Researcher: The target is DUF982 domain-containing protein, with this sequence: MENGPDKGFQQPVVISLDQGGEPIAVRNTRQATDLLLTQWPARRGPRHRDAVDACLKVLDGHRSTVDARNAFIEAAEEAGILVGESAH

The starting minibinder is: MSRREVREKVAKVAIIAPKYLAFERELAGGKPLSPDARREIEEFRRMLKRRLREILEEAEDEEGRRIVREGLRALDRAFDRALAA

The two are predicted to dock like this:
């Protein structure tokens, strides 16, 4: 049973929660979940819910962290907070 | 799915719901929830309930199913309270 945080994102996703705010490098599913649930901006919609769903499935051991990372990127784009990174 | 696994998965949902509701309250800033916020909160409730129903279908014994049903009721009570405020 290996559930460790060592299975984080292959590359960080960088976001900025405020315009001009300090960038945050999001490195794993737990960090992403916390941001989605406690610090996300008001501009949230279907991609935000999809990202929470994907993260829950990864935490249950049934989806890869790649899926959670991709869903998180889409949520960050929806909210207009994606700063960068290998989004392509 | 064993009753231990059911308890763990239901607990994750039970932890997430109040965090999400506190976040929505913070966004409202002490004002009544807007119609848009109410719609988003209802959609979030639906997503969490879908997760619990999936767990219910995988439960292997009646105690596991009882745990999920109690989780569903608790979730609805939490969301009902938040939407009533």
């Amino acid at each position: 049973m290996e559930n460790g945080p060592d299975k984080g994102f292959q590359q960080p996703v960088v976001i900025s929660l405020d315009q001009g705010g300090e960038p945050i490098a999001v490195r794993n599913t737990r960090q992403a979940t916390d941001l989605l649930l406690t610090q996300w901006p008001a501009r949230r919609g279907p991609r935000h819910r999809d990202a929470v769903d994907a993260c829950l499935k990864v935490l249950d051991g049934h989806r890869s962290t790649v899926d959670a990372r991709n869903a998180f990127i889409e949520a960050a784009e929806e909210a207009g907070i994606l700063v960068g990174e290998s989004a392509h | 799915m064993s009753r231990r696994e059911v308890r763990e998965k239901v607990a994750k949902v039970a932890i997430i719901a109040p965090k999400y509701l506190a976040f929505e309250r913070e966004l409202a800033g002490g004002k009544p929830l807007s119609p848009d916020a109410r719609r988003e909160i209802e959609e979030f409730r639906r997503m969490l309930k879908r997760r619990l129903r999936e767990i219910l279908e995988e439960a292997e014994d009646e105690e596991g199913r009882r745990i999920v049903r109690e989780g569903l009721r608790a979730l609805d009570r939490a969301f009902d309270r938040a939407l009533a405020a």

Modeller: All structures and binding effects discussed here come from computation, not measurement.

Researcher: What does I16A do in the first round?

Modeller: It is strongly favored by the calculation. Ile16, in the binder's first helix, lies against target Leu37 and Leu56, while alanine touches only Leu37. Binder Lys19 now reaches target Thr38, and binder Phe23 and Leu27 move off target Arg44. Less bulk may let the helix settle more comfortably. This becomes the template, the best design so far, on which new replacements are made.

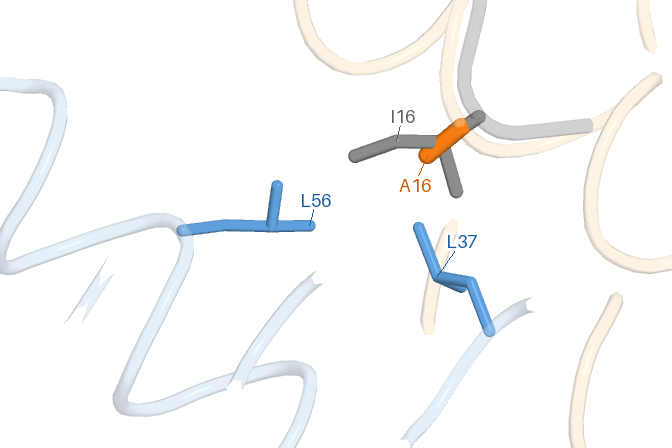
I16A beside target Leu37 and Leu56, with the old side chain gray, the new one orange and target residues blue. These views use one predicted model apiece and draw its polar contacts as dashes; a bond that most other predictions lack is treated as absent in the text.

Researcher: What about F44D, in the second helix?

Modeller: That is predicted to be very damaging. Binder Phe44 rests on target Arg49 and Val52, and with aspartate no reliable bound arrangement emerges. Despite the nearby arginine, a small charged group probably cannot substitute for a broad nonpolar ring.

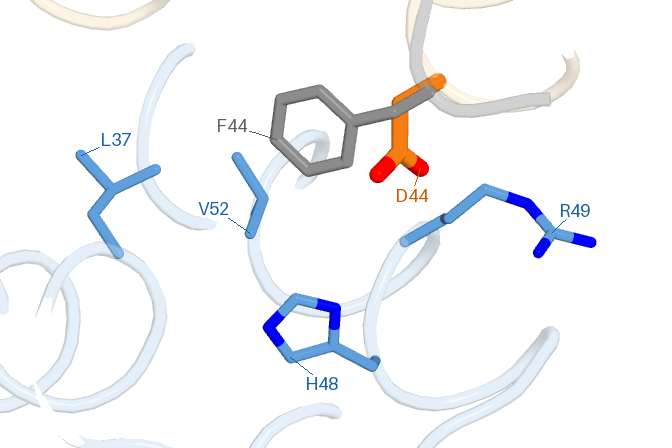
F44D overlaid on the template's pose, near target Leu37, His48, Arg49 and Val52.

Researcher: And K9N/F23V together?

Modeller: The calculation strongly disfavors the pair. In the template, binder Lys9 lies along target Asp60 and hydrogen-bonds to His62, while binder Phe23 covers target Leu37, Thr38 and Trp40. With both shortened, the binder's placement becomes uncertain, and this round cannot separate their effects.

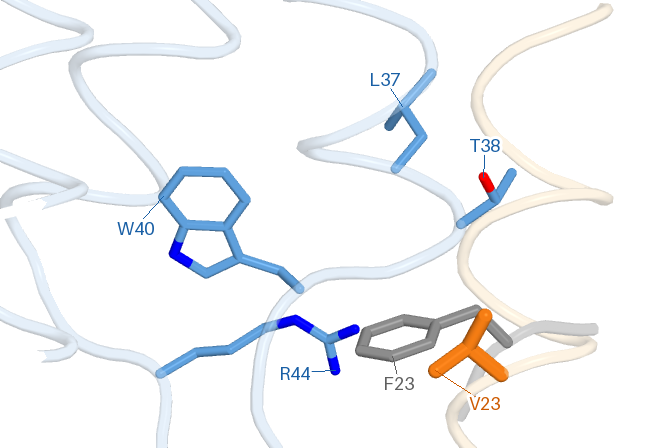
F23V near target Leu37, Thr38, Trp40 and Arg44.

Researcher: How does E43I/L48W fare?

Modeller: It is predicted to do serious damage. Binder Glu43 sits against target Arg49, and binder Leu48 only grazes target Leu56. The variant has no dependable docking position. Isoleucine removes a negative charge beside the arginine and tryptophan may crowd the helices, so either could be responsible.

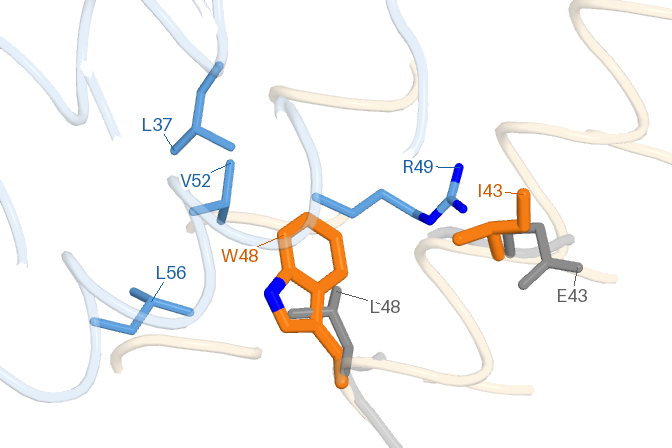
E43I/L48W overlaid on the template's pose, near target Leu37, Arg49, Val52 and Leu56.

Researcher: What happens with F44L?

Modeller: It is heavily disfavored by the calculation. Leucine still touches target Arg49 and Val52, as phenylalanine does, but the contacts around it shift. Binder Tyr20 takes over from Ala16 on target Leu37, and binder Lys9 hydrogen-bonds to the backbone of target Asp60. I infer that the ring's size and flat shape matter, beyond simply being nonpolar.

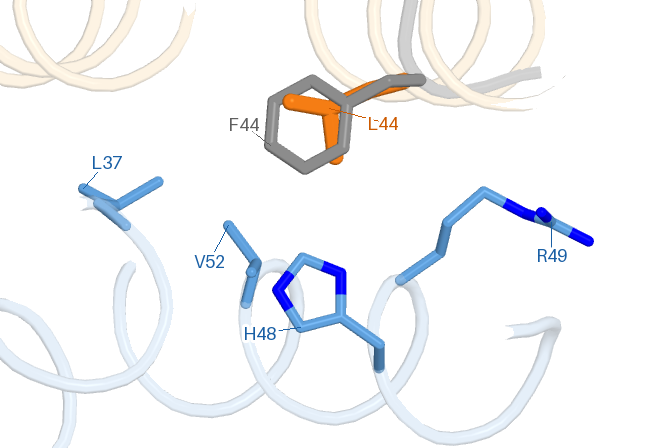
F44L among target Leu37, His48, Arg49 and Val52.

Researcher: And R51Y?

Modeller: The predicted damage is large. Arg51, in the binder's second helix, lies against target Lys57 and forms a salt bridge with target Asp60. Tyrosine leaves the complex without a well-defined arrangement, plausibly because it cannot supply that positive charge.

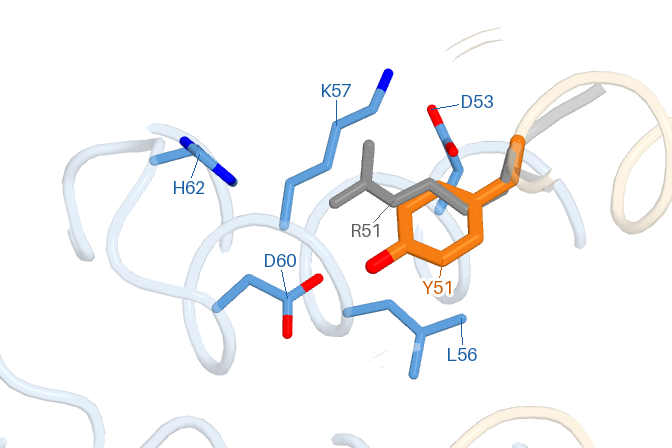
R51Y overlaid on the template's pose, near target Asp53, Leu56, Lys57, Asp60 and His62.

Researcher: What does K12Q change?

Modeller: The calculation disfavors it by a wide margin. Binder Lys12 leans on target Leu59 and pairs with Asp60, whereas neutral glutamine only brushes them and Leu56. Binder Lys9 picks up a salt bridge to Asp60, apparently without compensating, and binder Glu54 loses its bridge to target Lys57.

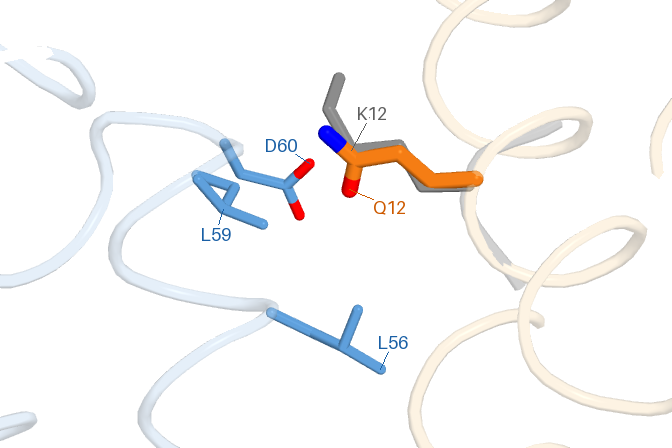
K12Q beside target Leu56, Leu59 and Asp60.

Researcher: How about F23V/E24W?

Modeller: This pair is predicted to be tolerated, with little net change, so the template stays. Of Phe23's target partners, valine keeps only Thr38. Binder position 24 trades a salt bridge with target Arg44 for tryptophan lying against it, a common arrangement for aromatic rings and arginine. This casts suspicion on K9N in the earlier pair, although tryptophan could be offsetting a cost of valine here.

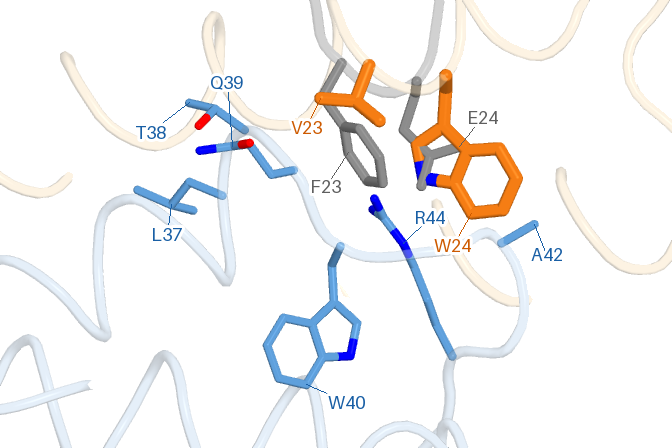
F23V/E24W near target Leu37, Thr38, Trp40 and Arg44.

Researcher: What comes of E24Y/M47Y?

Modeller: These replacements are strongly disfavored by the calculation. Binder Glu24 can no longer pair with target Arg44, and a rigid ring replaces flexible Met47, which lies over target Val52 and Asp53. No convincing complex results. Since an aromatic residue at 24 is tolerated in the previous pair, I suspect M47Y, but it is not tested alone.

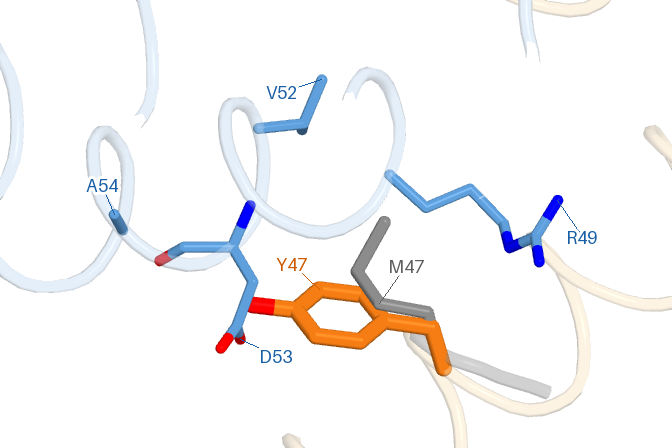
M47Y overlaid on the template's pose, near target Arg49, Val52 and Asp53.

Researcher: And the two charge reversals, K19E/E43R?

Modeller: They are predicted to be highly damaging. Binder Lys19 rests on target Leu37 and Thr38, and binder Glu43 on target Arg49, but the variant's position cannot be pinned down. Arginine at 43 may repel Arg49, and glutamate offers a shorter nonpolar stem than lysine. Either or both could matter.

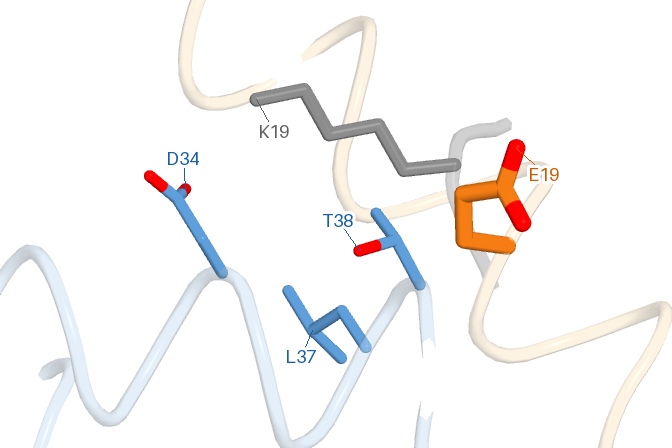
K19E near target Asp34, Leu37 and Thr38.

Researcher: What is the effect of Y20M?

Modeller: The calculation comes out firmly against it. Binder Tyr20 only skims target Leu37 and His48, and methionine keeps just the faint touch on Leu37. That small difference does not explain so large an effect.

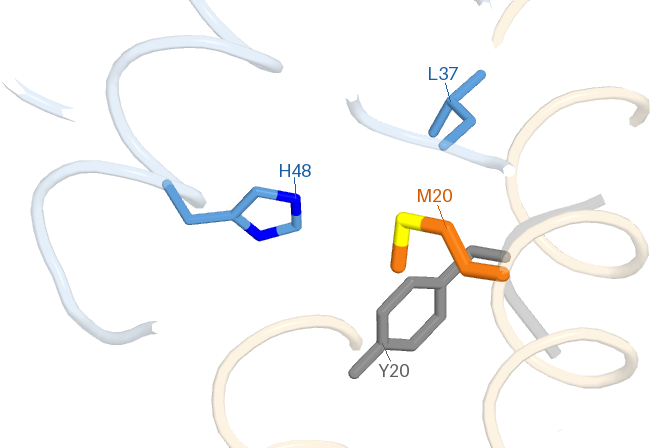
Y20M beside target Leu37 and His48.

Researcher: How does K19F/E43L turn out?

Modeller: It is also sharply disfavored by the calculation. Phenylalanine at binder position 19 keeps target Thr38 but loses Leu37. Leucine at 43 still touches target Arg49, without the complementary charge, and binder Leu27 regains target Arg44. Adding nonpolar surface does not help here, though neither replacement can be singled out.

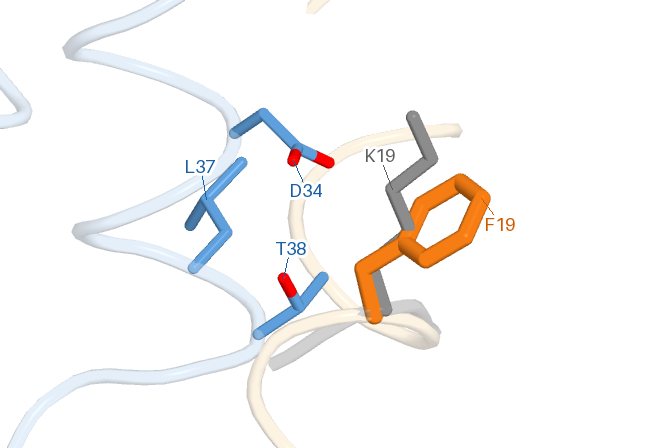
K19F near target Asp34, Leu37 and Thr38.

Researcher: What about F23S/E60D?

Modeller: This pair is predicted to be advantageous, and both replacements enter the template. Serine at binder position 23 gives up target Leu37 and Trp40, keeps Thr38 and hydrogen-bonds to Arg44. Binder Glu24 and Leu27 now also press against that arginine. The binder's own position 60 is in a loop and has no lasting target contact with either side chain. Better engagement of Arg44 is the likely explanation, though E60D may contribute.

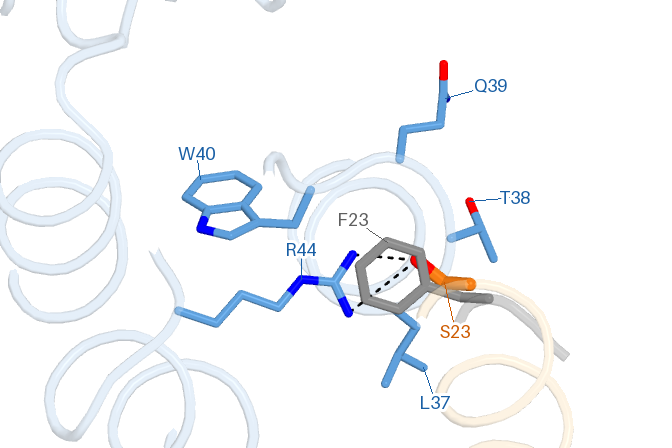
F23S among target Leu37, Thr38, Trp40 and Arg44.

Researcher: On that template, what does K12L/E54F do?

Modeller: The calculation disfavors it, though less severely than the earlier setbacks. Leucine at binder position 12 keeps target Leu59 but cannot pair with Asp60. Phenylalanine at 54 gives up the salt bridge to target Lys57 and hardly reaches His62. Binder Lys9 also switches its hydrogen bond from target His62 to the Asp60 backbone. The lost charge pairs plausibly account for the decline.

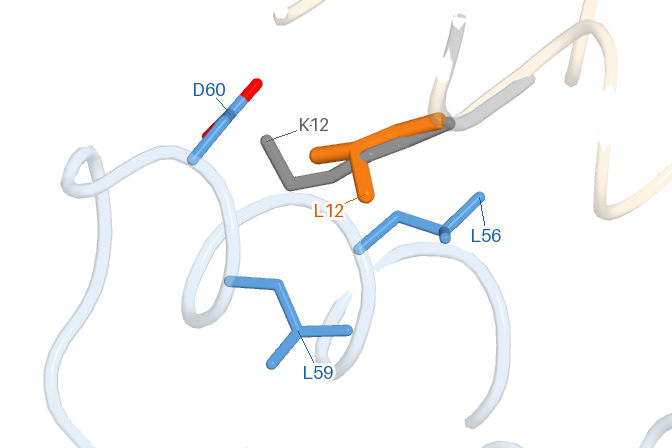
K12L beside target Leu56, Leu59 and Asp60.

Researcher: And F44V?

Modeller: Severe damage is predicted. Binder Phe44 now spans target His48, Arg49 and Val52, and valine yields no trustworthy bound structure. As with aspartate and leucine, a smaller side chain seems unable to fill this site.

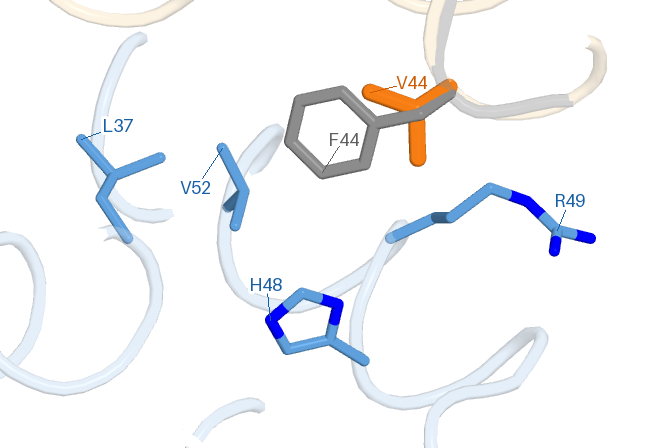
F44V overlaid on the template's pose, near target Leu37, His48, Arg49 and Val52.

Researcher: What happens with K12I/Y20W?

Modeller: The pair is strongly disfavored by the calculation. Isoleucine at binder position 12 holds on to target Leu59 but loses the Asp60 salt bridge. Tryptophan at 20 meets target Leu37, whereas tyrosine rests on His48. Binder Lys9 leaves target His62, binder Lys19 leaves Leu37, and binder Arg50 comes near the like-charged target Lys57. The cause cannot be isolated, but every variant lacking Lys12 fares worse.

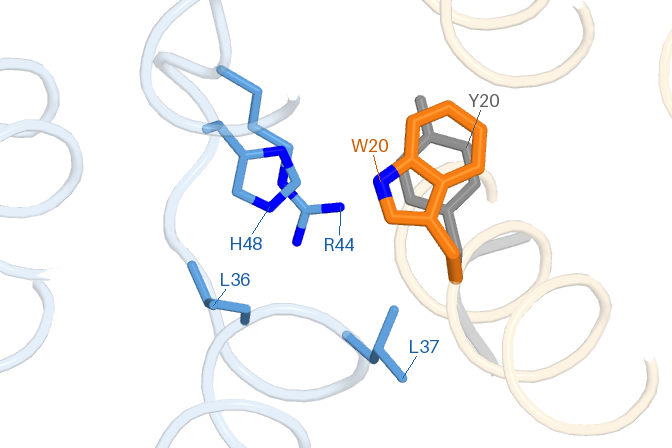
Y20W near target Leu36, Leu37, Arg44 and His48.

Researcher: How does E40Y fare?

Modeller: It is predicted to be very damaging. Glu40, in the binder's second helix, touches target Arg44 and Gly45 and forms a salt bridge with Arg49. Tyrosine touches all of these plus His48, hydrogen-bonding to His48 and to the backbone of Gly45 and Arg49. However, the salt bridge is gone, and binder Leu27 comes off Arg44. Between these arginines, negative charge seems worth more than extra contacts.

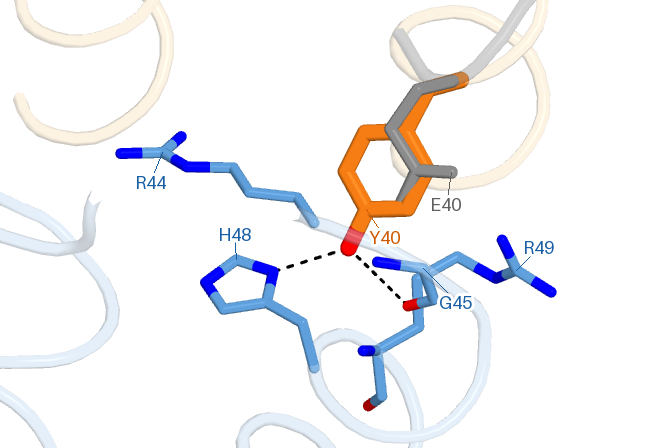
E40Y among target Arg44, Gly45, His48 and Arg49.

Researcher: Which design is best overall?

Modeller: The one carrying I16A/F23S/E60D, which the calculation greatly favors over the start and models with a confident interface: MSRREVREKVAKVAIAAPKYLASERELAGGKPLSPDARREIEEFRRMLKRRLREILEEADDEEGRRIVREGLRALDRAFDRALAA

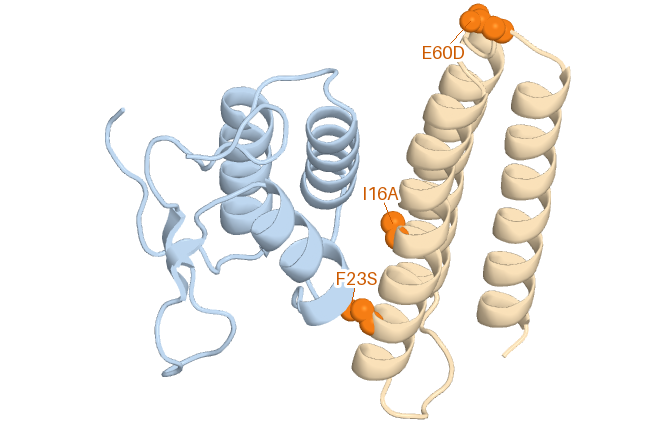
The final complex, with the target pale blue, the binder pale orange and side chains that differ from the start as orange spheres.

Researcher: So what does this target want from a binder?

Modeller: The predictions favor a close-fitting nonpolar center flanked by complementary charges. In the center, they favor small Ala16 against target Leu37, Phe44 across target His48, Arg49 and Val52, and tyrosine over methionine at binder position 20. On one side, binder Lys12 and Arg51 supply positive charge to target Asp60. On the other, binder Glu40 supplies negative charge to target Arg49.

Evidence from paired replacements is less certain, but it supports small, polar Ser23 beside target Arg44 and keeping binder Lys9, Lys19, Glu43, Met47 and Glu54. Position 24 appears more flexible. The predictions argue against adding bulk at 16, shrinking Phe44, or trading the salt bridges at 12, 40 and 51 for neutral side chains, even ones that touch more of the target.